Designing a minibinder against a DUF4136 domain-containing protein

The exposed edge of a beta strand poses a double chemical problem. Its backbone offers hydrogen bonds only to a partner in the right register, while the nonpolar and polar side chains around it each need a suitable neighbour. Here that edge belongs to a DUF4136 domain-containing protein from Bacteroidota, and the binder is a 91-residue miniprotein.

Target sequence: MKINKFIASALVLLFFQSCTKEVDFNQLDDATIHSTYISTLVYLNLTAPKFLDEFNREINITSDLIEAPITNESKPYLEKVEFTVKTKNSFNRNFTLSIVFYDAFGQAIYVLQPMINVPPNSPEITTIIEIPTEDISVIYNTQYFGFHFLLLPSDDGSVISINDSETLALKSAAKLFFNYRKI

Starting binder: SDIEIEFFFDVSEAQFRALQRVIRAVIRKADDDDDDDRPALEVETSVTDHDDDDGRRRKTLRLVMQADLDGEAAINDFAAELYRRVLELLA

Predicted starting complex, target first:
Amino acid sequence: MKINKFIASALVLLFFQSCTKEVDFNQLDDATIHSTYISTLVYLNLTAPKFLDEFNREINITSDLIEAPITNESKPYLEKVEFTVKTKNSFNRNFTLSIVFYDAFGQAIYVLQPMINVPPNSPEITTIIEIPTEDISVIYNTQYFGFHFLLLPSDDGSVISINDSETLALKSAAKLFFNYRKI
Amino acid sequence: SDIEIEFFFDVSEAQFRALQRVIRAVIRKADDDDDDDRPALEVETSVTDHDDDDGRRRKTLRLVMQADLDGEAAINDFAAELYRRVLELLA
Repeated sequence: MKINKFIASALVLLFFQSCTKEVDFNQLDDATIHSTYISTLVYLNLTAPKFLDEFNREINITSDLIEAPITNESKPYLEKVEFTVKTKNSFNRNFTLSIVFYDAFGQAIYVLQPMINVPPNSPEITTIIEIPTEDISVIYNTQYFGFHFLLLPSDDGSVISINDSETLALKSAAKLFFNYRKI
Repeated sequence: SDIEIEFFFDVSEAQFRALQRVIRAVIRKADDDDDDDRPALEVETSVTDHDDDDGRRRKTLRLVMQADLDGEAAINDFAAELYRRVLELLA
């Protein structure tokens, strides 16, 4: 009876190879991967002329549009968005700030709630507004953020003058939270 | 810095070695694409060892990238390349 020594050696080598295990990333399926993206959106310093028309009459709404920092490749993994909004108002006038999400065609698709009150003569106020996970699908196609300042009626009948030195300052940032294990 | 991107990876010891190779490759690519006139992309890594509930050794890798607005393209290219390669590991 001849058992070929080459066949016996091959069987031992096959046994060694079957005992070595390579780690399969997919079989362990316990890796977690998260990221956050923080971007400054806007620094605005609005002076008196910004709230006046060509006849120096008050304009009720003053607006600015900012491009959203969401890329097409990362959108499916977006879980949460958080806005940090800092306002400082030296005018003796009250404003309401509305932040609106627009698609590539300029259509409003989401209005951030609540609107932000900007009191008269206010030091810097920080407001943090979160978009919860259940609302993320609504904002998926966002291309722009609109910052809309509504000038509220004066308590004393005063009006903004073109030579007024007061300002409304805005600083804003967005924080985007991603979870990549969901493929 | 105007832009910050942070990645958190919680992986096994073996997964960590594969992840390290990917991160080093992405860093090398970013260095090759950089020139003297472009703002530097700042990259920081940290690693923490821990055990899971079953006593298995785990590693947490934190990767933080920071840039000014001048570096927006560089930081986004780095993150996109890293993301692409990590997905290939997970597929």

All structures and effects on binding described here come from computation, with nothing measured in the laboratory.

At the start, the binder's first strand runs antiparallel to target residues T32 to T40. Binder D2, E4, E6, F8 and D10 pair through their backbones, the residues between them pack against the target, and both binder helices add contacts. Every mutation is in the binder, and each mutant is compared with the baseline, the best design so far.

Q: What does D2->V do at the beginning of the first strand?

A: Computed binding goes down, so the baseline stays. Valine keeps the backbone hydrogen bond to target T40, but the pose shifts: binder F7 leaves target Y180, and binder N76 loses its hydrogen bond to target Y37. A polar side chain may suit this end of the strand better, though the local contacts do not show why.

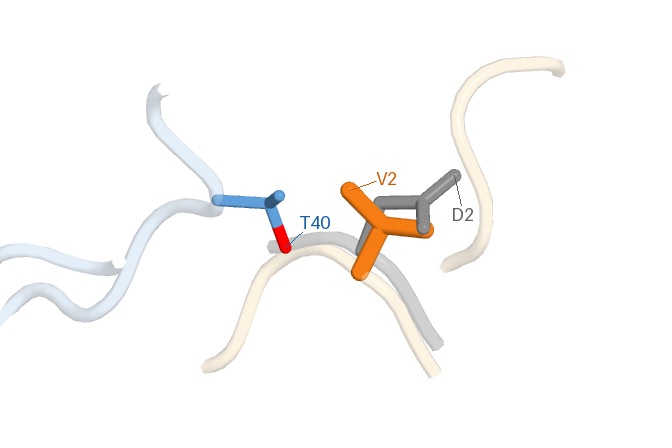
D2->V beside target T40, with the old side chain gray, the new one orange and target residues blue. The close-ups each come from a single predicted structure, whose polar contacts are dashed; only those that persist from model to model count as bonds in the text.

Q: How does L90->Q, at the end of the second helix, fare?

A: It is predicted to bind worse and is dropped. Leucine packs against target F25 and I33, with a backbone hydrogen bond to target N26. In a shifted pose, glutamine only grazes target K182 and I183, and the same F7 and N76 contacts disappear. A polar amide is probably a poor substitute on this greasy patch.

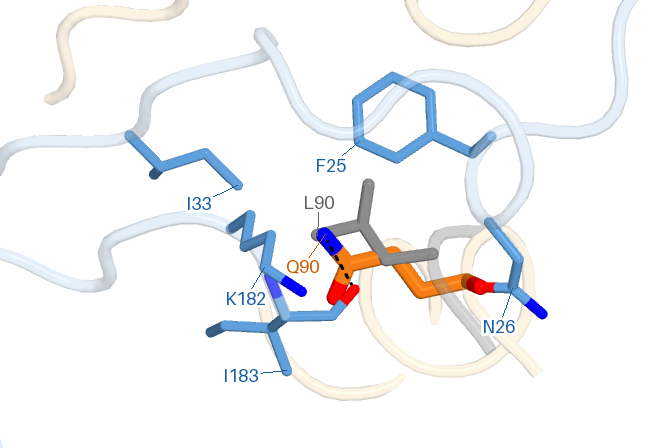
L90->Q with target F25, N26, I33, K182 and I183, the old binder superposed on the new pose.

Q: What follows from F9->V in the first strand?

A: Predicted affinity falls, and F9 stays. The phenyl ring rests on target I33, whereas the mutant adopts a different pose in which valine merely brushes target Y37 and I38. Valine suits strands, but may be too short to anchor this one in register.

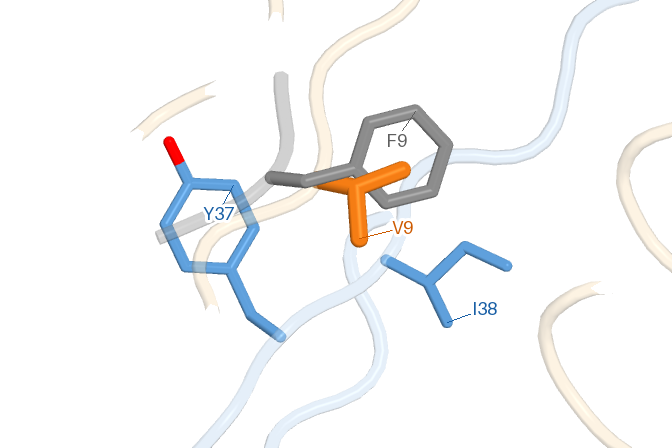
F9->V with target Y37 and I38, the old binder superposed on the new pose.

Q: What is the effect of reversing a charge with E4->K?

A: Computed binding is essentially unchanged, and the baseline stands. Lysine preserves the backbone pairing with target I38 and also packs against it, while binder N76 loses its hydrogen bond to target Y37. The backbone seems to matter more here than the charge.

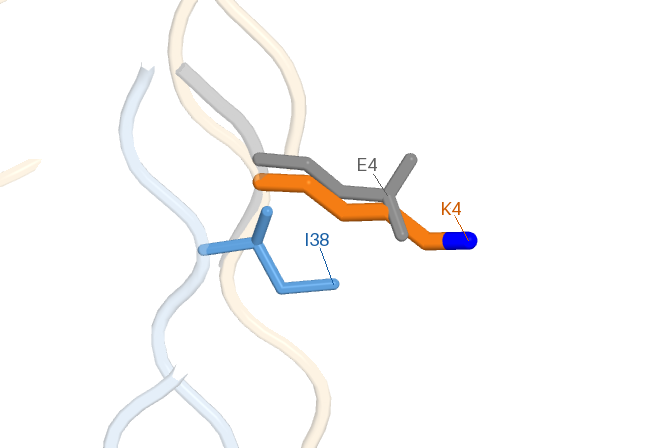
E4->K beside target I38.

Q: What happens with Q15->N in the first helix?

A: The predicted effect is neutral, so it is not adopted. Glutamine lies against target F25 and L28. The shorter asparagine keeps L28 and trades F25 for a hydrogen bond to the backbone of target Q27, while binder F7 loses target Y180. The gains and losses may simply cancel.

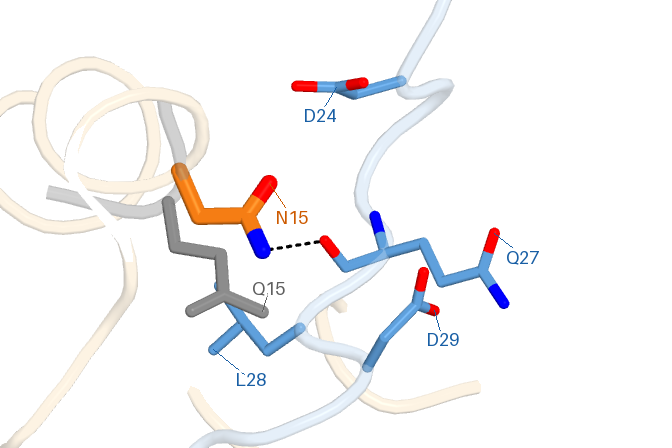
Q15->N with target D24, Q27, L28 and D29, the old binder superposed on the new pose.

Q: How does D2->P/E4->P/Y83->N/L89->I, spanning the first strand and second helix, perform?

A: Computed binding drops steeply, no reliable pose emerges, and the set is discarded. In the baseline, D2 and E4 pair with target T40 and I38, Y83 packs on target Y77 and Y180, and L89 on target F25. Proline has no backbone NH to donate, so the strand prolines are plausible culprits, but no mutation is tested alone.

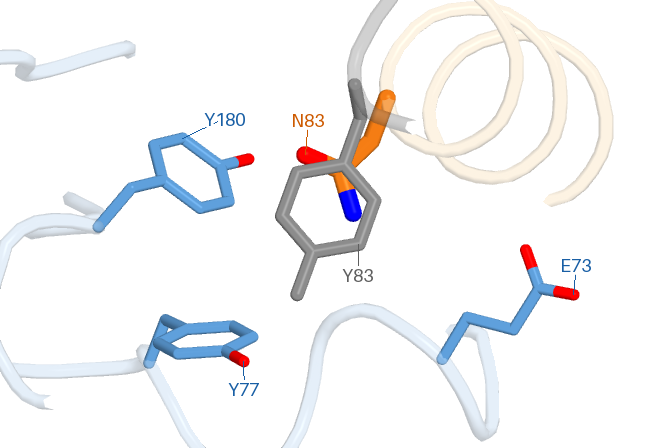
Y83->N with target E73, Y77 and Y180, the mutant superposed on the baseline pose.

Q: What does D10->L do further along the first strand?

A: The predicted effect is strongly negative, and D10 stays. Aspartate pairs through its backbone with target T32; with leucine, the binder cannot be placed with confidence. Leucine could in principle make the same backbone bond, so that contact does not explain the loss. A small polar side chain may help shape this end of the strand.

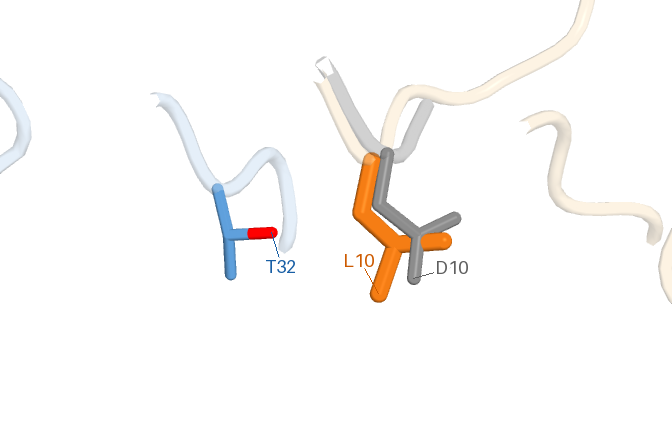
D10->L with target T32, the mutant superposed on the baseline pose.

Q: What comes of I3->D/E4->A/E6->D/A14->E, in the first strand and first helix?

A: This mutant is predicted to bind far worse, has no trustworthy pose, and is set aside. In the baseline, I3 and A14 pack against target Y37 and V23, while E4 and E6 pair with target I38 and T36. Putting acids at nonpolar contacts may be costly, and aspartate generally favors strands poorly, but the blame cannot be divided.

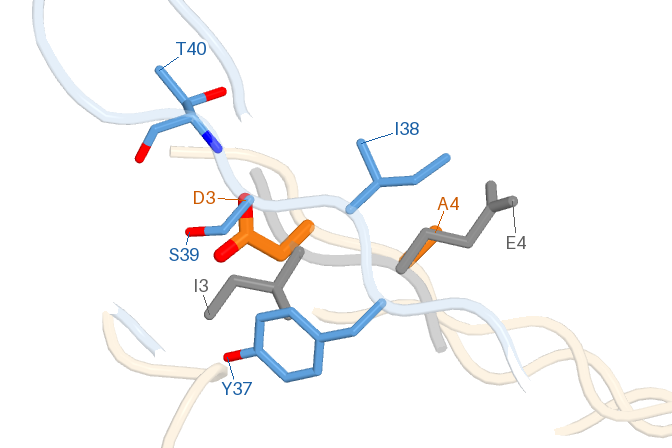
I3->D/E4->A with target Y37, I38, S39 and T40, the mutant superposed on the baseline pose.

Q: What about Y83->P, within the second helix?

A: Predicted affinity rises, and this becomes the baseline. Tyrosine packs on target Y77 and Y180, while proline keeps only Y180. As the pose shifts, binder V86 and L87 settle onto target I33, and binder I5 reaches target S35. Binder L90 leaves I33, and binder R58 loses its salt bridge to target D30. Proline usually disturbs helices, but here its compact ring, or a bend it introduces, may let the helix seat better.

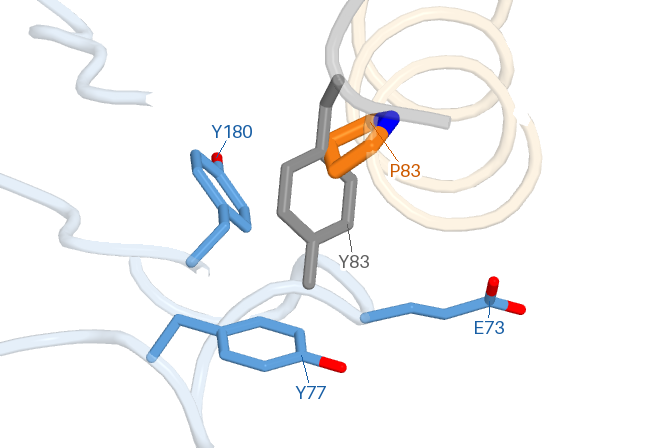
Y83->P with target E73, Y77 and Y180.

Q: With P83 in place, what does D2->E/E4->S/Q15->N/D52->L do?

A: Computed binding holds about level, so none of these is kept. The pose shifts, yet E2 and S4 still pair with target T40 and I38, and E2 adds a hydrogen bond to T40. N15 packs on target F25, where Q15 now only skims target A31. Position 52, in the second strand, makes no lasting contact either way. The result fits a tolerant position 4.

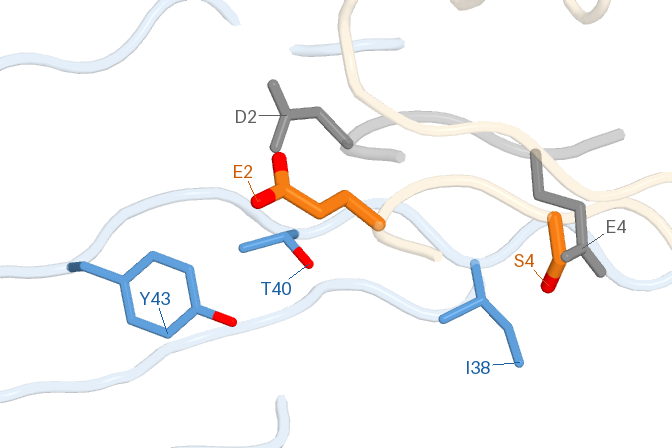
D2->E/E4->S with target I38, T40 and Y43.

Q: What does adding a hydroxyl through F9->Y do?

A: Predicted affinity falls sharply, and F9 stays. Phenylalanine packs on target I33, but tyrosine yields no dependable pose. The hydroxyl may be crowded, or buried without a partner. Together with the valine result, this suggests a need for a large, wholly nonpolar side chain.

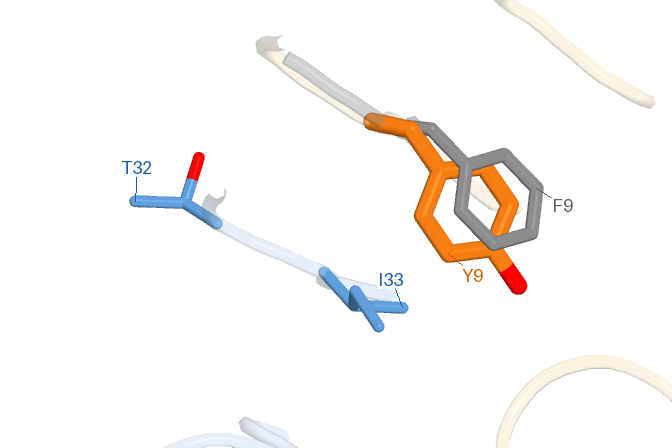
F9->Y with target T32 and I33, the mutant superposed on the baseline pose.

Q: How does F8->I/N76->Q/A80->D/L87->R, in the first strand and second helix, turn out?

A: Computed binding goes up, and all four mutations join the baseline. I8 keeps the backbone pairing with target H34. Q76 packs on target Y37 and T71, replacing asparagine's hydrogen bond to Y37. D80, like alanine, touches target E73, now bringing like charges close, but also packs against and hydrogen-bonds to target T71.

Where L87 lies on target I33, R87 hydrogen-bonds to target Y77 and packs on Y77 and I183; arginine's long stem and polar tip can serve both roles. In the shifted pose, binder I3 gains target S39 and binder L90 gains I183. The broader helix contact may explain the gain, but no single mutation can be credited.

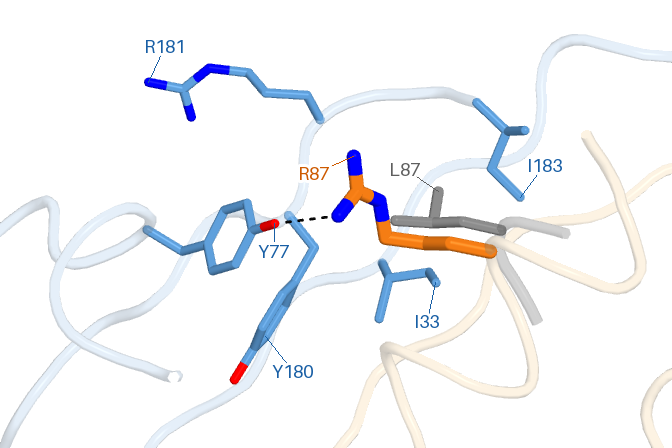
L87->R with target I33, Y77, Y180, R181 and I183.

Q: On this baseline, what does S12->P do where the first strand ends?

A: The predicted effect is negligible, and serine stays. S12 packs on target L28 and hydrogen-bonds to its backbone, while proline just brushes target Q27. Binder Q15 picks up the L28 contact, which may compensate.

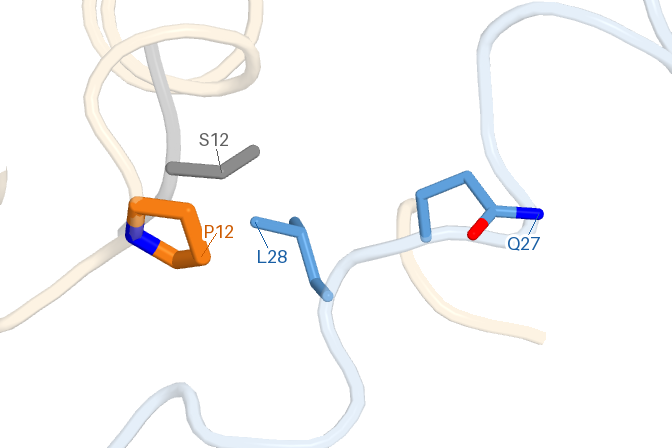
S12->P with target Q27 and L28.

Q: What results from F7->Q in the middle of the first strand?

A: Computed binding goes down a long way, and F7 stays. Both side chains pack on target S35, but the pose shifts. Binder I3, I5 and L90 lose target S39, S35 and I183 respectively, although binder Q76 gains a hydrogen bond to target Y37. The phenyl ring probably supports the surrounding packing in a way a flexible amide cannot.

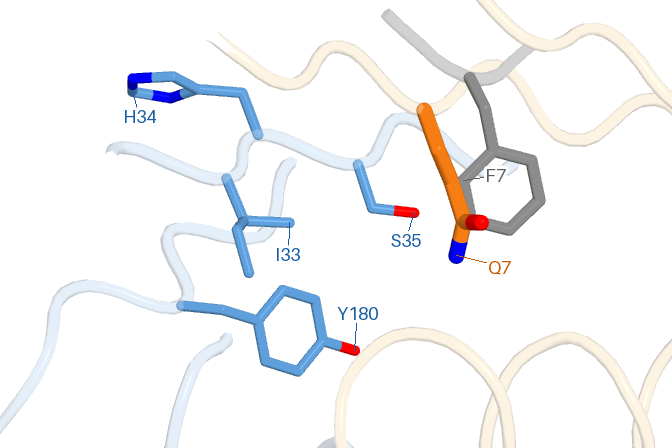
F7->Q with target I33, H34, S35 and Y180.

Q: How does trimming the same strand with I5->A fare?

A: It is predicted to bind much worse and is not kept. Isoleucine packs on target S35 and Y37, whereas alanine scarcely reaches target T36 and Y37. The pose shifts, and binder Q15 gains target L28. Losing the branched side chain probably leaves a gap and weakens the strand's shape.

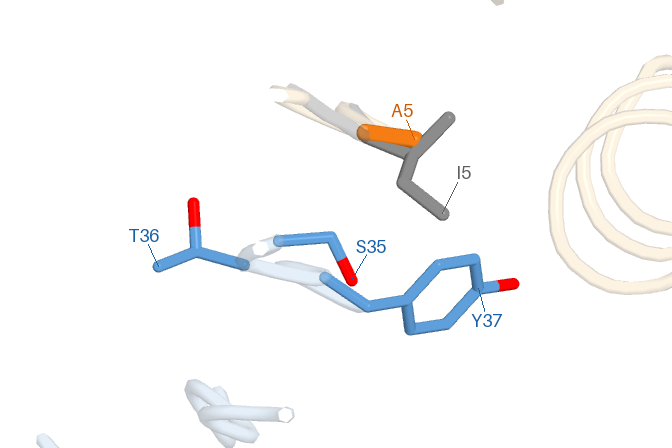
I5->A with target S35, T36 and Y37.

Q: What does F7->V do?

A: Predicted affinity falls, though less than with glutamine, and the baseline stands. Valine still packs on target S35. As the pose shifts, binder L82 and P83 gain target Y180 and Y77, but binder Q76, D80 and R87 lose their packing on target T71, E73 and Y77. Nonpolar character seems to help at position 7, with the ring's size or shape also needed.

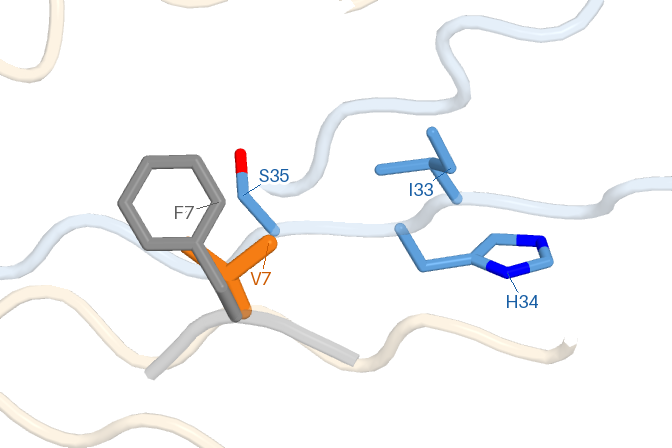
F7->V with target I33, H34 and S35, the old binder superposed on the new pose.

Q: What is the effect of F7->L/I8->F/D80->A/P83->R, across the first strand and second helix?

A: The predicted effect is heavily negative, no convincing pose is found, and the baseline stays. The mutations replace F7 against target S35, I8 paired with target H34, D80 at target T71 and E73, and P83 against target Y180. F8 and A80 both occur in earlier baselines, which casts suspicion on L7 and R83, though neither is isolated.

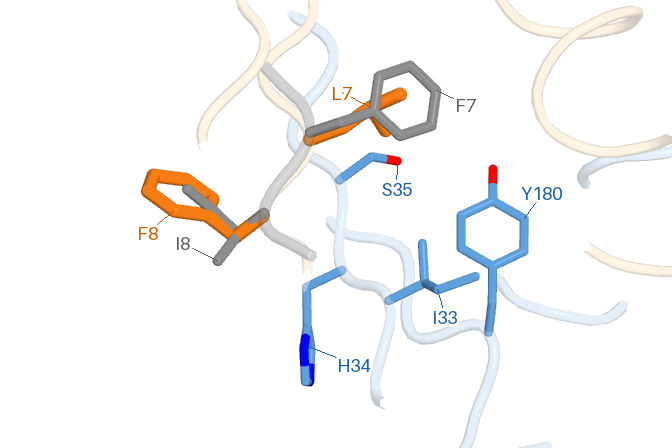
F7->L/I8->F with target I33, H34, S35 and Y180, the mutant superposed on the baseline pose.

The best design overall carries F8->I/N76->Q/A80->D/Y83->P/L87->R. It is predicted to bind far better than the start, with a confidently modelled interface that includes a salt bridge from binder R84 to target E73.

Final binder: SDIEIEFIFDVSEAQFRALQRVIRAVIRKADDDDDDDRPALEVETSVTDHDDDDGRRRKTLRLVMQADLDGEAAIQDFADELPRRVRELLA

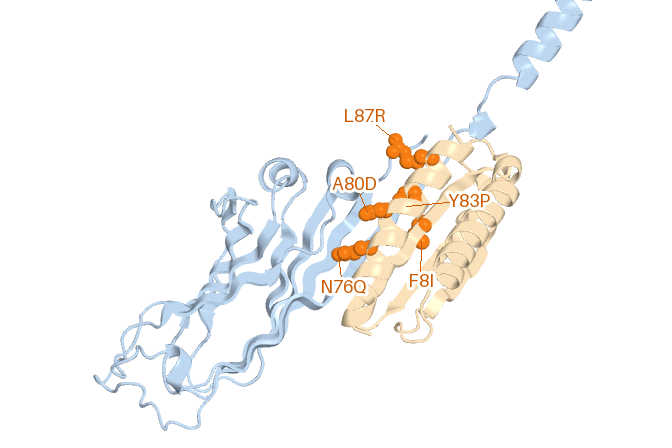
The final complex, with the target pale blue, the binder pale orange and side chains that differ from the start as orange spheres.

For this target, the predictions favor a strand whose positions 2, 4, 6, 8 and 10 pair with target T40, I38, T36, H34 and T32. They favor an acid at binder position 2 and aspartate at 10, while position 4 accepts varied polar side chains. Between these, they favor substantial nonpolar residues: binder I5 against target S35 and Y37, F7 against S35, and F9 against I33, with I3 also packing on Y37 but never changed alone.

Alongside the strand, the predictions favor a helix with compact P83 at target Y180, nonpolar L90, and, as a group with I8, polar Q76, D80 and R87 facing target Y37, T71 and Y77. They disfavor shrinking binder positions 5, 7 or 9, adding polarity at 7, 9 or 90, placing the tested nonpolar residues at 2 or 10, and, less certainly, putting proline within the paired strand.